# Editing a minibinder against a FeoA-like protein

The target is a ferrous iron transporter FeoA-like domain-containing protein from Chloroflexota.

Target sequence: MTLLNAPQDTWLKVIALEGGRNLRARLTQYGLFEGDSVRVVRAAPLRGPLIIEVNGREIALGRRVADKIVVEAKDATGADRPTQ

Starting binder: SSGESLEEELAKLSYDLLEGKPISREEYERGVKLAKENPEVIEKVYEKQAKYLKEKGIIVDEEVEEDARRVLFGQ

Structure prediction before any mutation:
Amino acid sequence: MTLLNAPQDTWLKVIALEGGRNLRARLTQYGLFEGDSVRVVRAAPLRGPLIIEVNGREIALGRRVADKIVVEAKDATGADRPTQ
Amino acid sequence: SSGESLEEELAKLSYDLLEGKPISREEYERGVKLAKENPEVIEKVYEKQAKYLKEKGIIVDEEVEEDARRVLFGQ
């Protein structure tokens, strides 16, 4: 599952950043890392960007970029514990 | 109708949805259709979207506009 296909308003764990070195560098500069919890806040209309939340900040990402961010749903109990 | 009027209509739809205001399914689908039919207009709307998000303090990835263009027209 990727951020593009993820349900909105749901905390998810980032598993992988599937892109070139430049994309991964930009994402980490924005504060988005593998292992982080992320939530899709809303999608801009007309095929616009997704607004996501990670570490208390919001980032707007294009849909093609969002489709390169691999996430997993937490289990039903939220056992995905932030371990820092 | 003028391109400025269409640009204003699509920009308003974009701002309304970014602010979480409800819209009808028909209004949304009409917006997508108009965007596909008017590429020069929608590119201006994408620029306005990015500016709006930056003014709200949202980090906007540098490829957001190109990405949206490719999603709408290339895929």
């Amino acid at each position: 599952m990727t951020l593009l296909n993820a349900p909105q308003d749901t905390w998810l764990k980032v598993i992988a950043l599937e892109g070139g070195r430049n994309l991964r560098a930009r994402l980490t500069q924005y504060g988005l890392f593998e292992g982080d919890s992320v939530r899709v806040v809303r999608a801009a209309p007309l095929r616009g960007p997704l607004i996501i939340e990670v570490n208390g900040r919001e980032i707007a990402l294009g849909r093609r970029v969002a489709d390169k961010i691999v996430v997993e749903a937490k289990d039903a109990t939220g056992a995905d514990r932030p371990t820092q | 109708s003028s391109g400025e009027s269409l640009e204003e209509e699509l920009a308003k739809l974009s701002y309304d949805l970014l602010e979480g205001k409800p819209i009808s399914r028909e209004e949304y689908e009409r917006g997508v259709k108009l965007a596909k039919e008017n590429p020069e207009v929608i590119e201006k709307v994408y620029e306005k979207q990015a500016k709006y998000l930056k003014e709200k303090g949202i980090i906007v990835d540098e490829e957001v506009e190109e990405d949206a263009r490719r999603v709408l027209f290339g895929q």

All structures and effects on binding here come from prediction, and none has been measured.

## Trial 1: A68S

Introduced into the binder, A68S gives an improved predicted affinity and is kept. In helix 4, Ala68 grazes the target's Arg47 and Gly48, and serine also brushes Pro49. Elsewhere, binder Gln75 gains a backbone hydrogen bond to target Arg64, while binder Glu62 loses its salt bridge to target Arg26. These mixed changes leave the cause unclear.

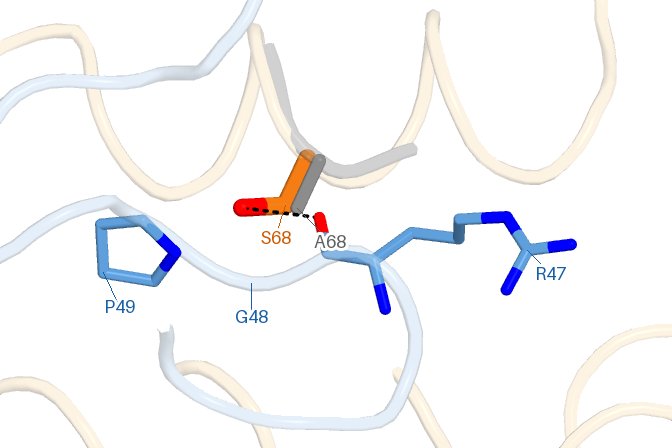
A68S beside target Arg47, Gly48 and Pro49, with the old side chain gray, the new one orange and target residues blue. The close-ups each come from a single predicted structure, whose polar contacts are dashed; only those that persist from model to model count as bonds in the text.

## Trial 2: G57D

G57D is predicted to impair binding, so the parent stays. Neither residue at this loop position makes steady contact with the target, but binder Gln75 loses its bond to target Arg64. The loop may need glycine's backbone freedom.

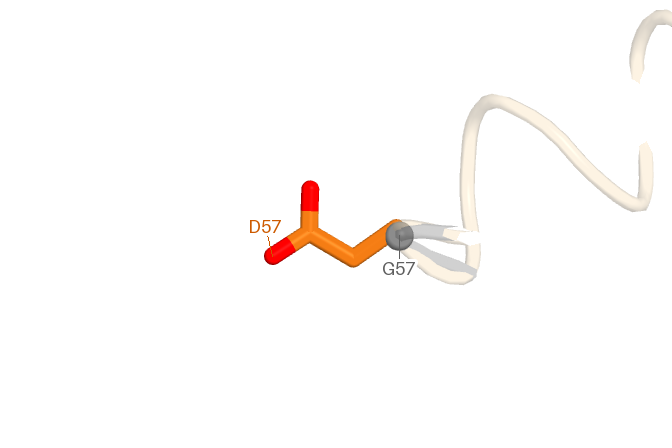
G57D, with no target residue near enough to draw.

## Trial 3: D61N

The predicted binding verdict for D61N is much worse, and the edit is dropped. In the parent's loop, Asp61 forms a salt bridge with target Arg26, hydrogen-bonds to Tyr30, rests against Tyr30 and Leu61, and pairs backbones with Ala60. With asparagine, the binder cannot be placed reliably. Since the shape hardly changes, the missing negative charge is the likely cause.

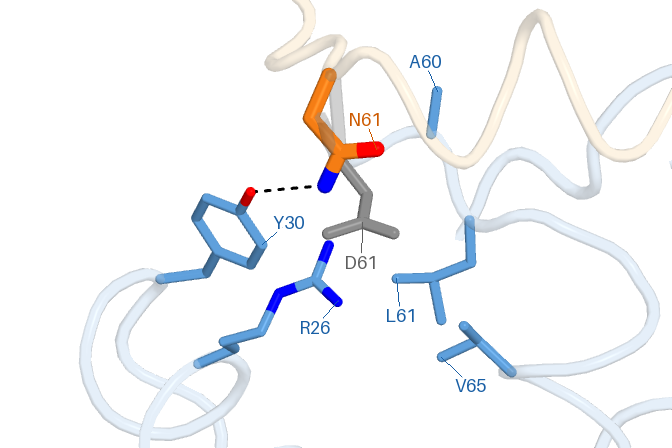
D61N among target Arg26, Tyr30, Ala60, Leu61 and Val65.

## Trial 4: V32M

With V32M, the binder's predicted affinity improves, making this the new parent. Val32 in helix 2 packs against target Leu46, and methionine reaches Arg47 as well. Its longer, flexible side chain plausibly covers more of this target loop.

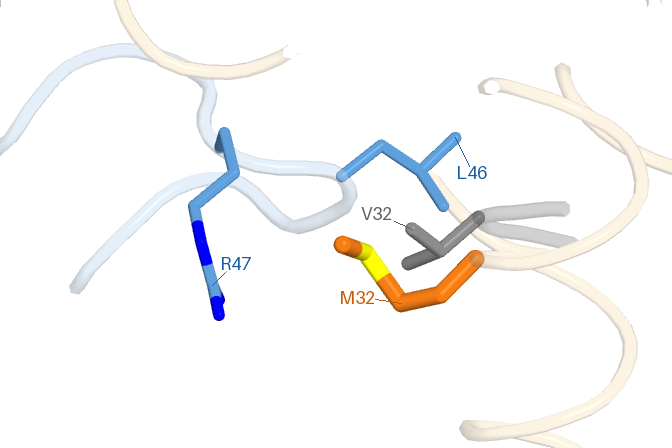
V32M beside target Leu46 and Arg47.

## Trial 5: D61R/V64Y

D61R/V64Y is expected to impair binding severely and is discarded. No dependable pose emerges. Arginine would put a positive charge opposite target Arg26, and tyrosine may be too bulky where Val64, in helix 4, meets target Pro49 and Leu61. Either could be responsible.

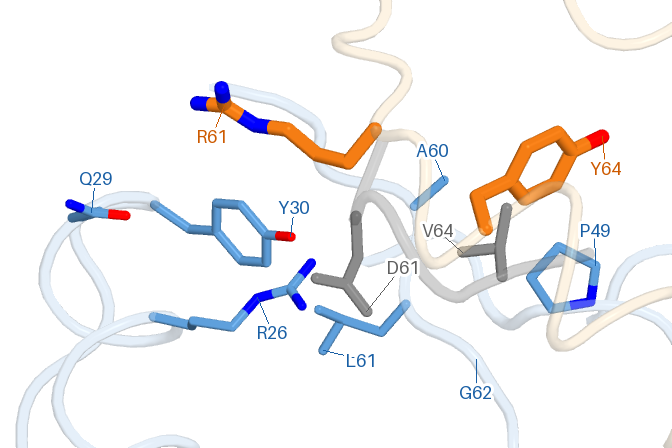
D61R/V64Y with target Arg26, Gln29, Tyr30, Pro49, Ala60, Leu61 and Gly62.

## Trial 6: G31A/I58V/R70K

Predicted binding comes out better for G31A/I58V/R70K, and all three edits carry forward. Ala31 in helix 2 only grazes target Leu46, as glycine does, though alanine generally steadies a helix. Val58 in the loop still lies against target Glu58, Ile59 and Ala60 but no longer reaches Ile51. Lys70 in helix 4 keeps a positive charge against target Arg64.

Binder Leu13 and Tyr28 also settle onto target Pro45, and Tyr28 trades a hydrogen bond with target Arg47 for one with the Leu46 backbone. A closer fit here may explain the gain, but no single edit can be credited.

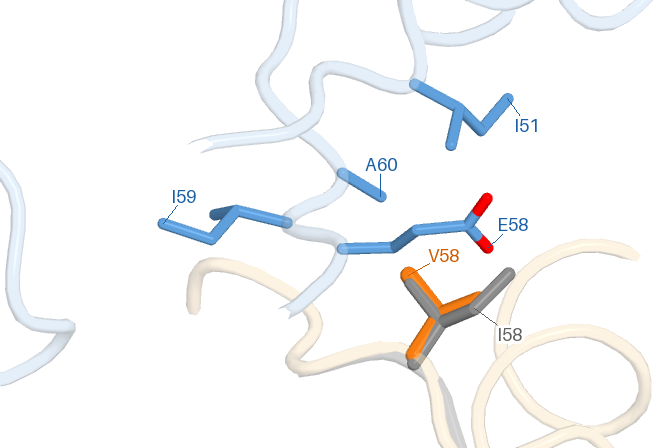
I58V beside target Ile51, Glu58, Ile59 and Ala60.

## Trial 7: E63D/V64P/D67F

E63D/V64P/D67F gives a badly compromised predicted affinity, and the parent stands. Asp63 in the loop preserves the salt bridge to target Arg26. Pro64 loses valine's packing against target Pro49 and Leu61. In helix 4, Asp67 hydrogen-bonds to the backbone of target Arg63, Arg64 and Val65, whereas Phe67 finds no steady contact. Those losses look costly, though the edits are not tested separately.

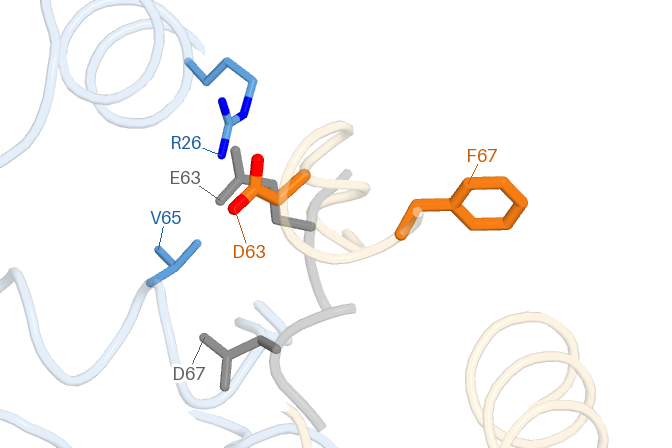
D67F and E63D with target Arg26 and Val65, the parent overlaid on the new pose.

## Trial 8: L17K/I42M

L17K/I42M is predicted to improve binding and becomes the parent. Lys17 in helix 1 still packs against target Pro45, presumably through its hydrocarbon stem, but loses the backbone hydrogen bond to target Arg42. Met42 in helix 3 touches target Leu46, as isoleucine does. The contacts do not explain the gain or show which edit supplies it.

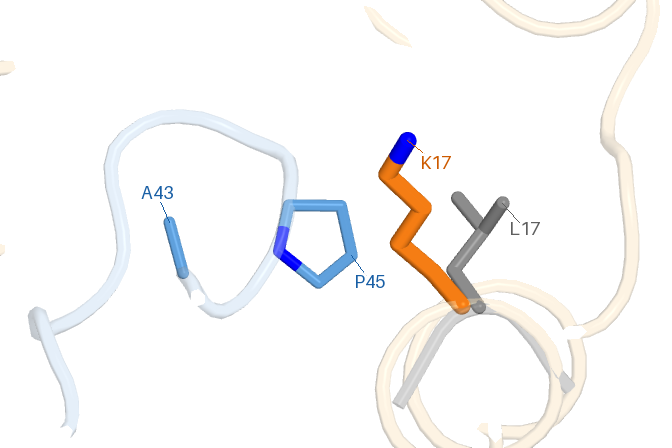
L17K beside target Ala43 and Pro45.

## Trial 9: R25E/R69M

The predicted verdict for R25E/R69M is steady binding, and the parent is retained. These positions, in helices 2 and 4, have no lasting target contact before or after, which may be why the charge changes matter little.

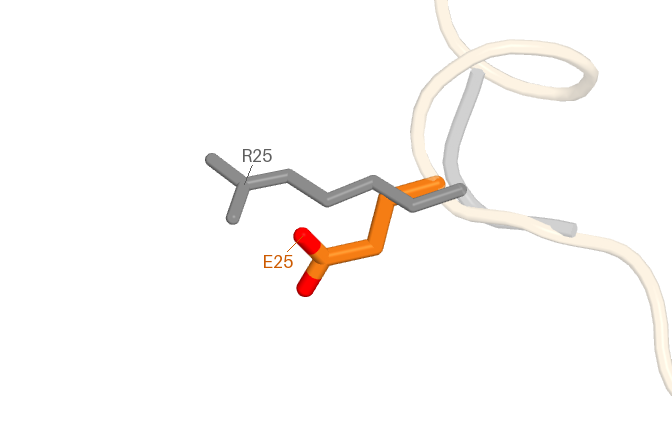
R25E, with no target residue within drawing range.

## Trial 10: E37K/V71T

Introduced together, E37K/V71T sharply lowers predicted affinity and is dropped. The complex has no trustworthy pose. In the parent, Glu37 in helix 2 makes no steady target contact, while Val71 in helix 4 packs against target Arg47, Arg63 and Arg64. This trial alone cannot separate their effects.

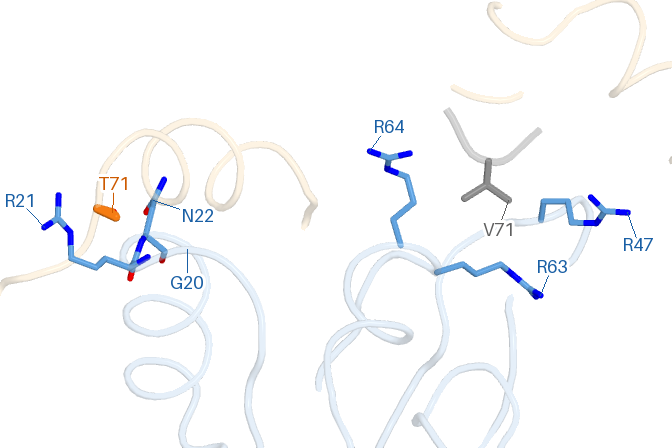
V71T overlaid on the parent's pose, with target Gly20, Arg21, Asn22, Arg47, Arg63 and Arg64.

## Trial 11: V71T

V71T alone severely impairs modelled binding, again leaving the pose uncertain, and is not kept. Threonine is about valine's size but replaces a methyl with a hydroxyl. The site among the target's three arginines therefore seems to need a nonpolar group, perhaps to lie against their hydrocarbon stems.

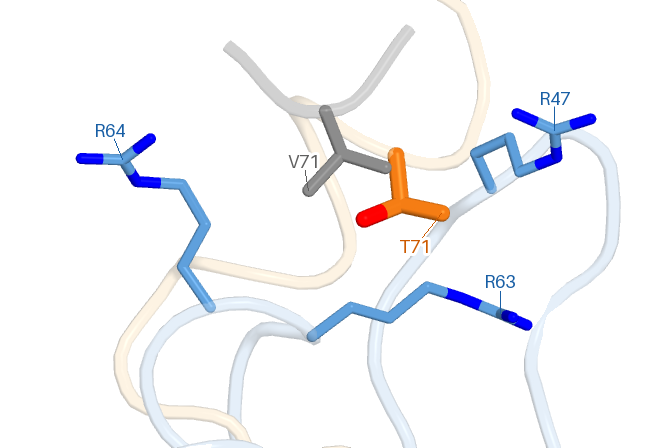
V71T overlaid on the parent's pose, beside target Arg47, Arg63 and Arg64.

## Trial 12: A50I/Y52F

Predicted binding is far worse for A50I/Y52F, so the parent stays. Neither helix 3 position steadily touches the target, before or after. Yet binder Tyr28 loses its packing and hydrogen bond with target Leu46, and binder Glu62 loses its backbone bond to target Tyr30. Altered packing within the binder may be shifting the interface.

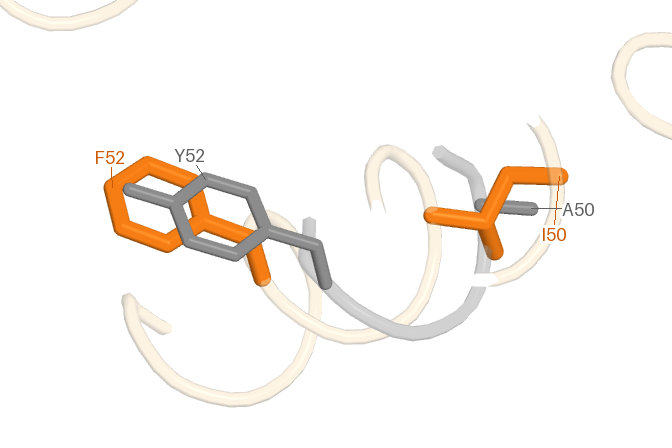
A50I/Y52F, with no target residue close enough to show.

## Trial 13: I23V

With I23V, predicted affinity is conserved, and the edit is not adopted. Neither side chain at this loop position holds a target contact, so one carbon fewer seems to matter little.

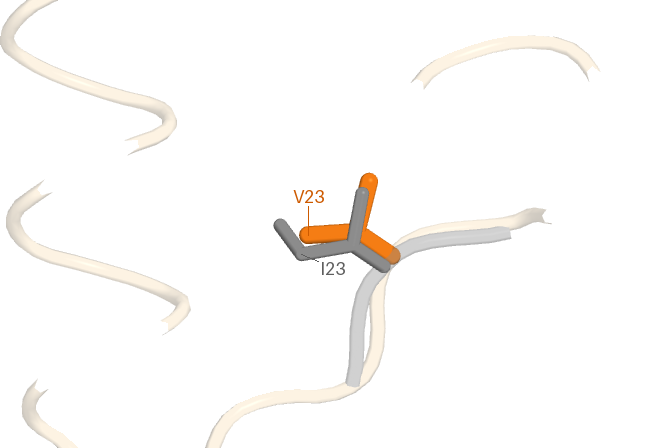
I23V, with no target residue near enough to draw.

## Trial 14: E37K

E37K alone is predicted to impair binding severely and is discarded. No reliable pose is found, so each edit from trial 10 is damaging by itself. Contacts do not explain this one, since Glu37 has no steady target partner. The charge reversal might disturb the binder's fold or be unfavorable near an arginine-rich surface.

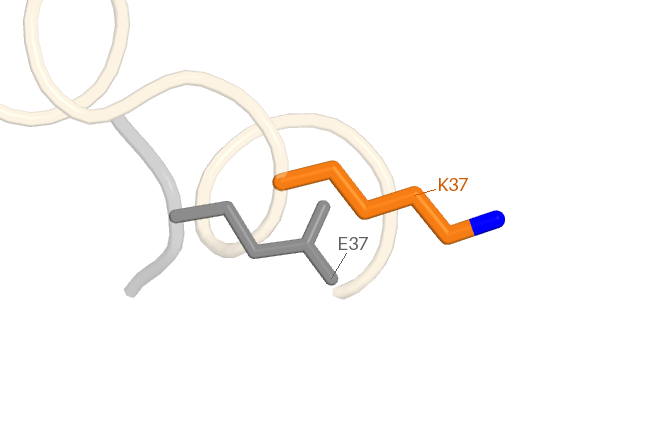
E37K overlaid on the parent's pose, with no target residue within drawing range.

## Trial 15: Y46R

The predicted verdict for Y46R is much worse binding, and the parent stands. In helix 3, Tyr46 hydrogen-bonds to the target's Leu46 backbone and rests on Gly48. Arginine bonds to the backbone of both Pro45 and Leu46 but loses that packing. Binder Ala31 gains contact with target Leu46, while binder Leu10 loses it, and binder Ser14 and Gln49 lose theirs with target Pro45. The extra bond apparently cannot replace the ring's fit.

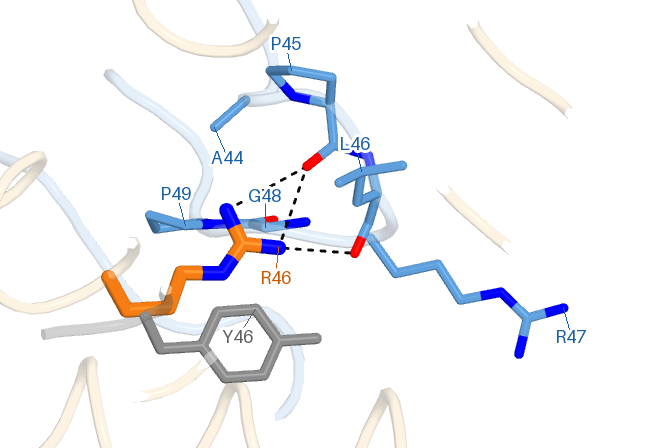
Y46R beside target Ala44, Pro45, Leu46, Arg47, Gly48 and Pro49.

## Trial 16: I59L/D61S/E62P

I59L/D61S/E62P gives a greatly reduced predicted affinity and is dropped. In the binder's loop, Leu59 keeps isoleucine's contacts, including backbone pairing with target Glu58 and Ala60. Ser61 still bonds to Ala60 but loses the target's Arg26 salt bridge, Tyr30 hydrogen bond and Leu61 packing. Pro62 touches target Arg26 and Tyr30 but loses the backbone bond to Tyr30. Losing aspartate may well be enough, given trial 3, though the other edits could contribute.

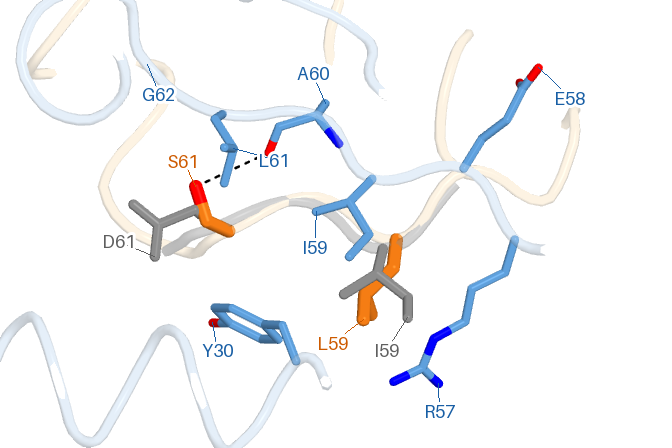
I59L and D61S with target Tyr30, Arg57, Glu58, Ile59, Ala60, Leu61 and Gly62.

## The best design and what the target wants

The best design comes from trial 8 and carries L17K/G31A/V32M/I42M/I58V/A68S/R70K. It is predicted to bind far better than the start, with a confidently modelled interface.

Final binder: SSGESLEEELAKLSYDKLEGKPISREEYERAMKLAKENPEVMEKVYEKQAKYLKEKGVIVDEEVEEDSRKVLFGQ

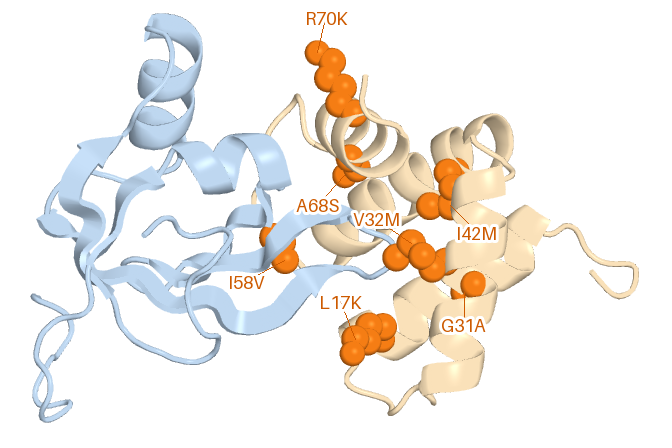
The final complex, with the target pale blue, the binder pale orange and side chains changed from the start as orange spheres.

The predictions favor enclosing the target's Pro45 and Leu46 with largely nonpolar side chains, here binder Leu10, Leu13, Tyr28, Met32 and Met42. Binder Tyr28, Tyr46 and Gln49 add hydrogen bonds to that loop's backbone, and position 46 favors tyrosine over arginine.

Along the target's strand from Glu58 to Leu61, they favor backbone pairing through binder Ile59 and Asp61, with acidic side chains at binder positions 61 and 63 facing target Arg26. In helix 4, they favor compact nonpolar residues at 64 and 71, and Asp67 to bond with the target backbone from Arg63 to Val65.

The predictions argue against removing Asp61's charge, putting threonine at 71, or placing proline or large rings at 64 and 67, though those last edits appear only in combinations. Binder positions without target contacts also need care, as G57D, E37K and A50I/Y52F all weaken predicted binding.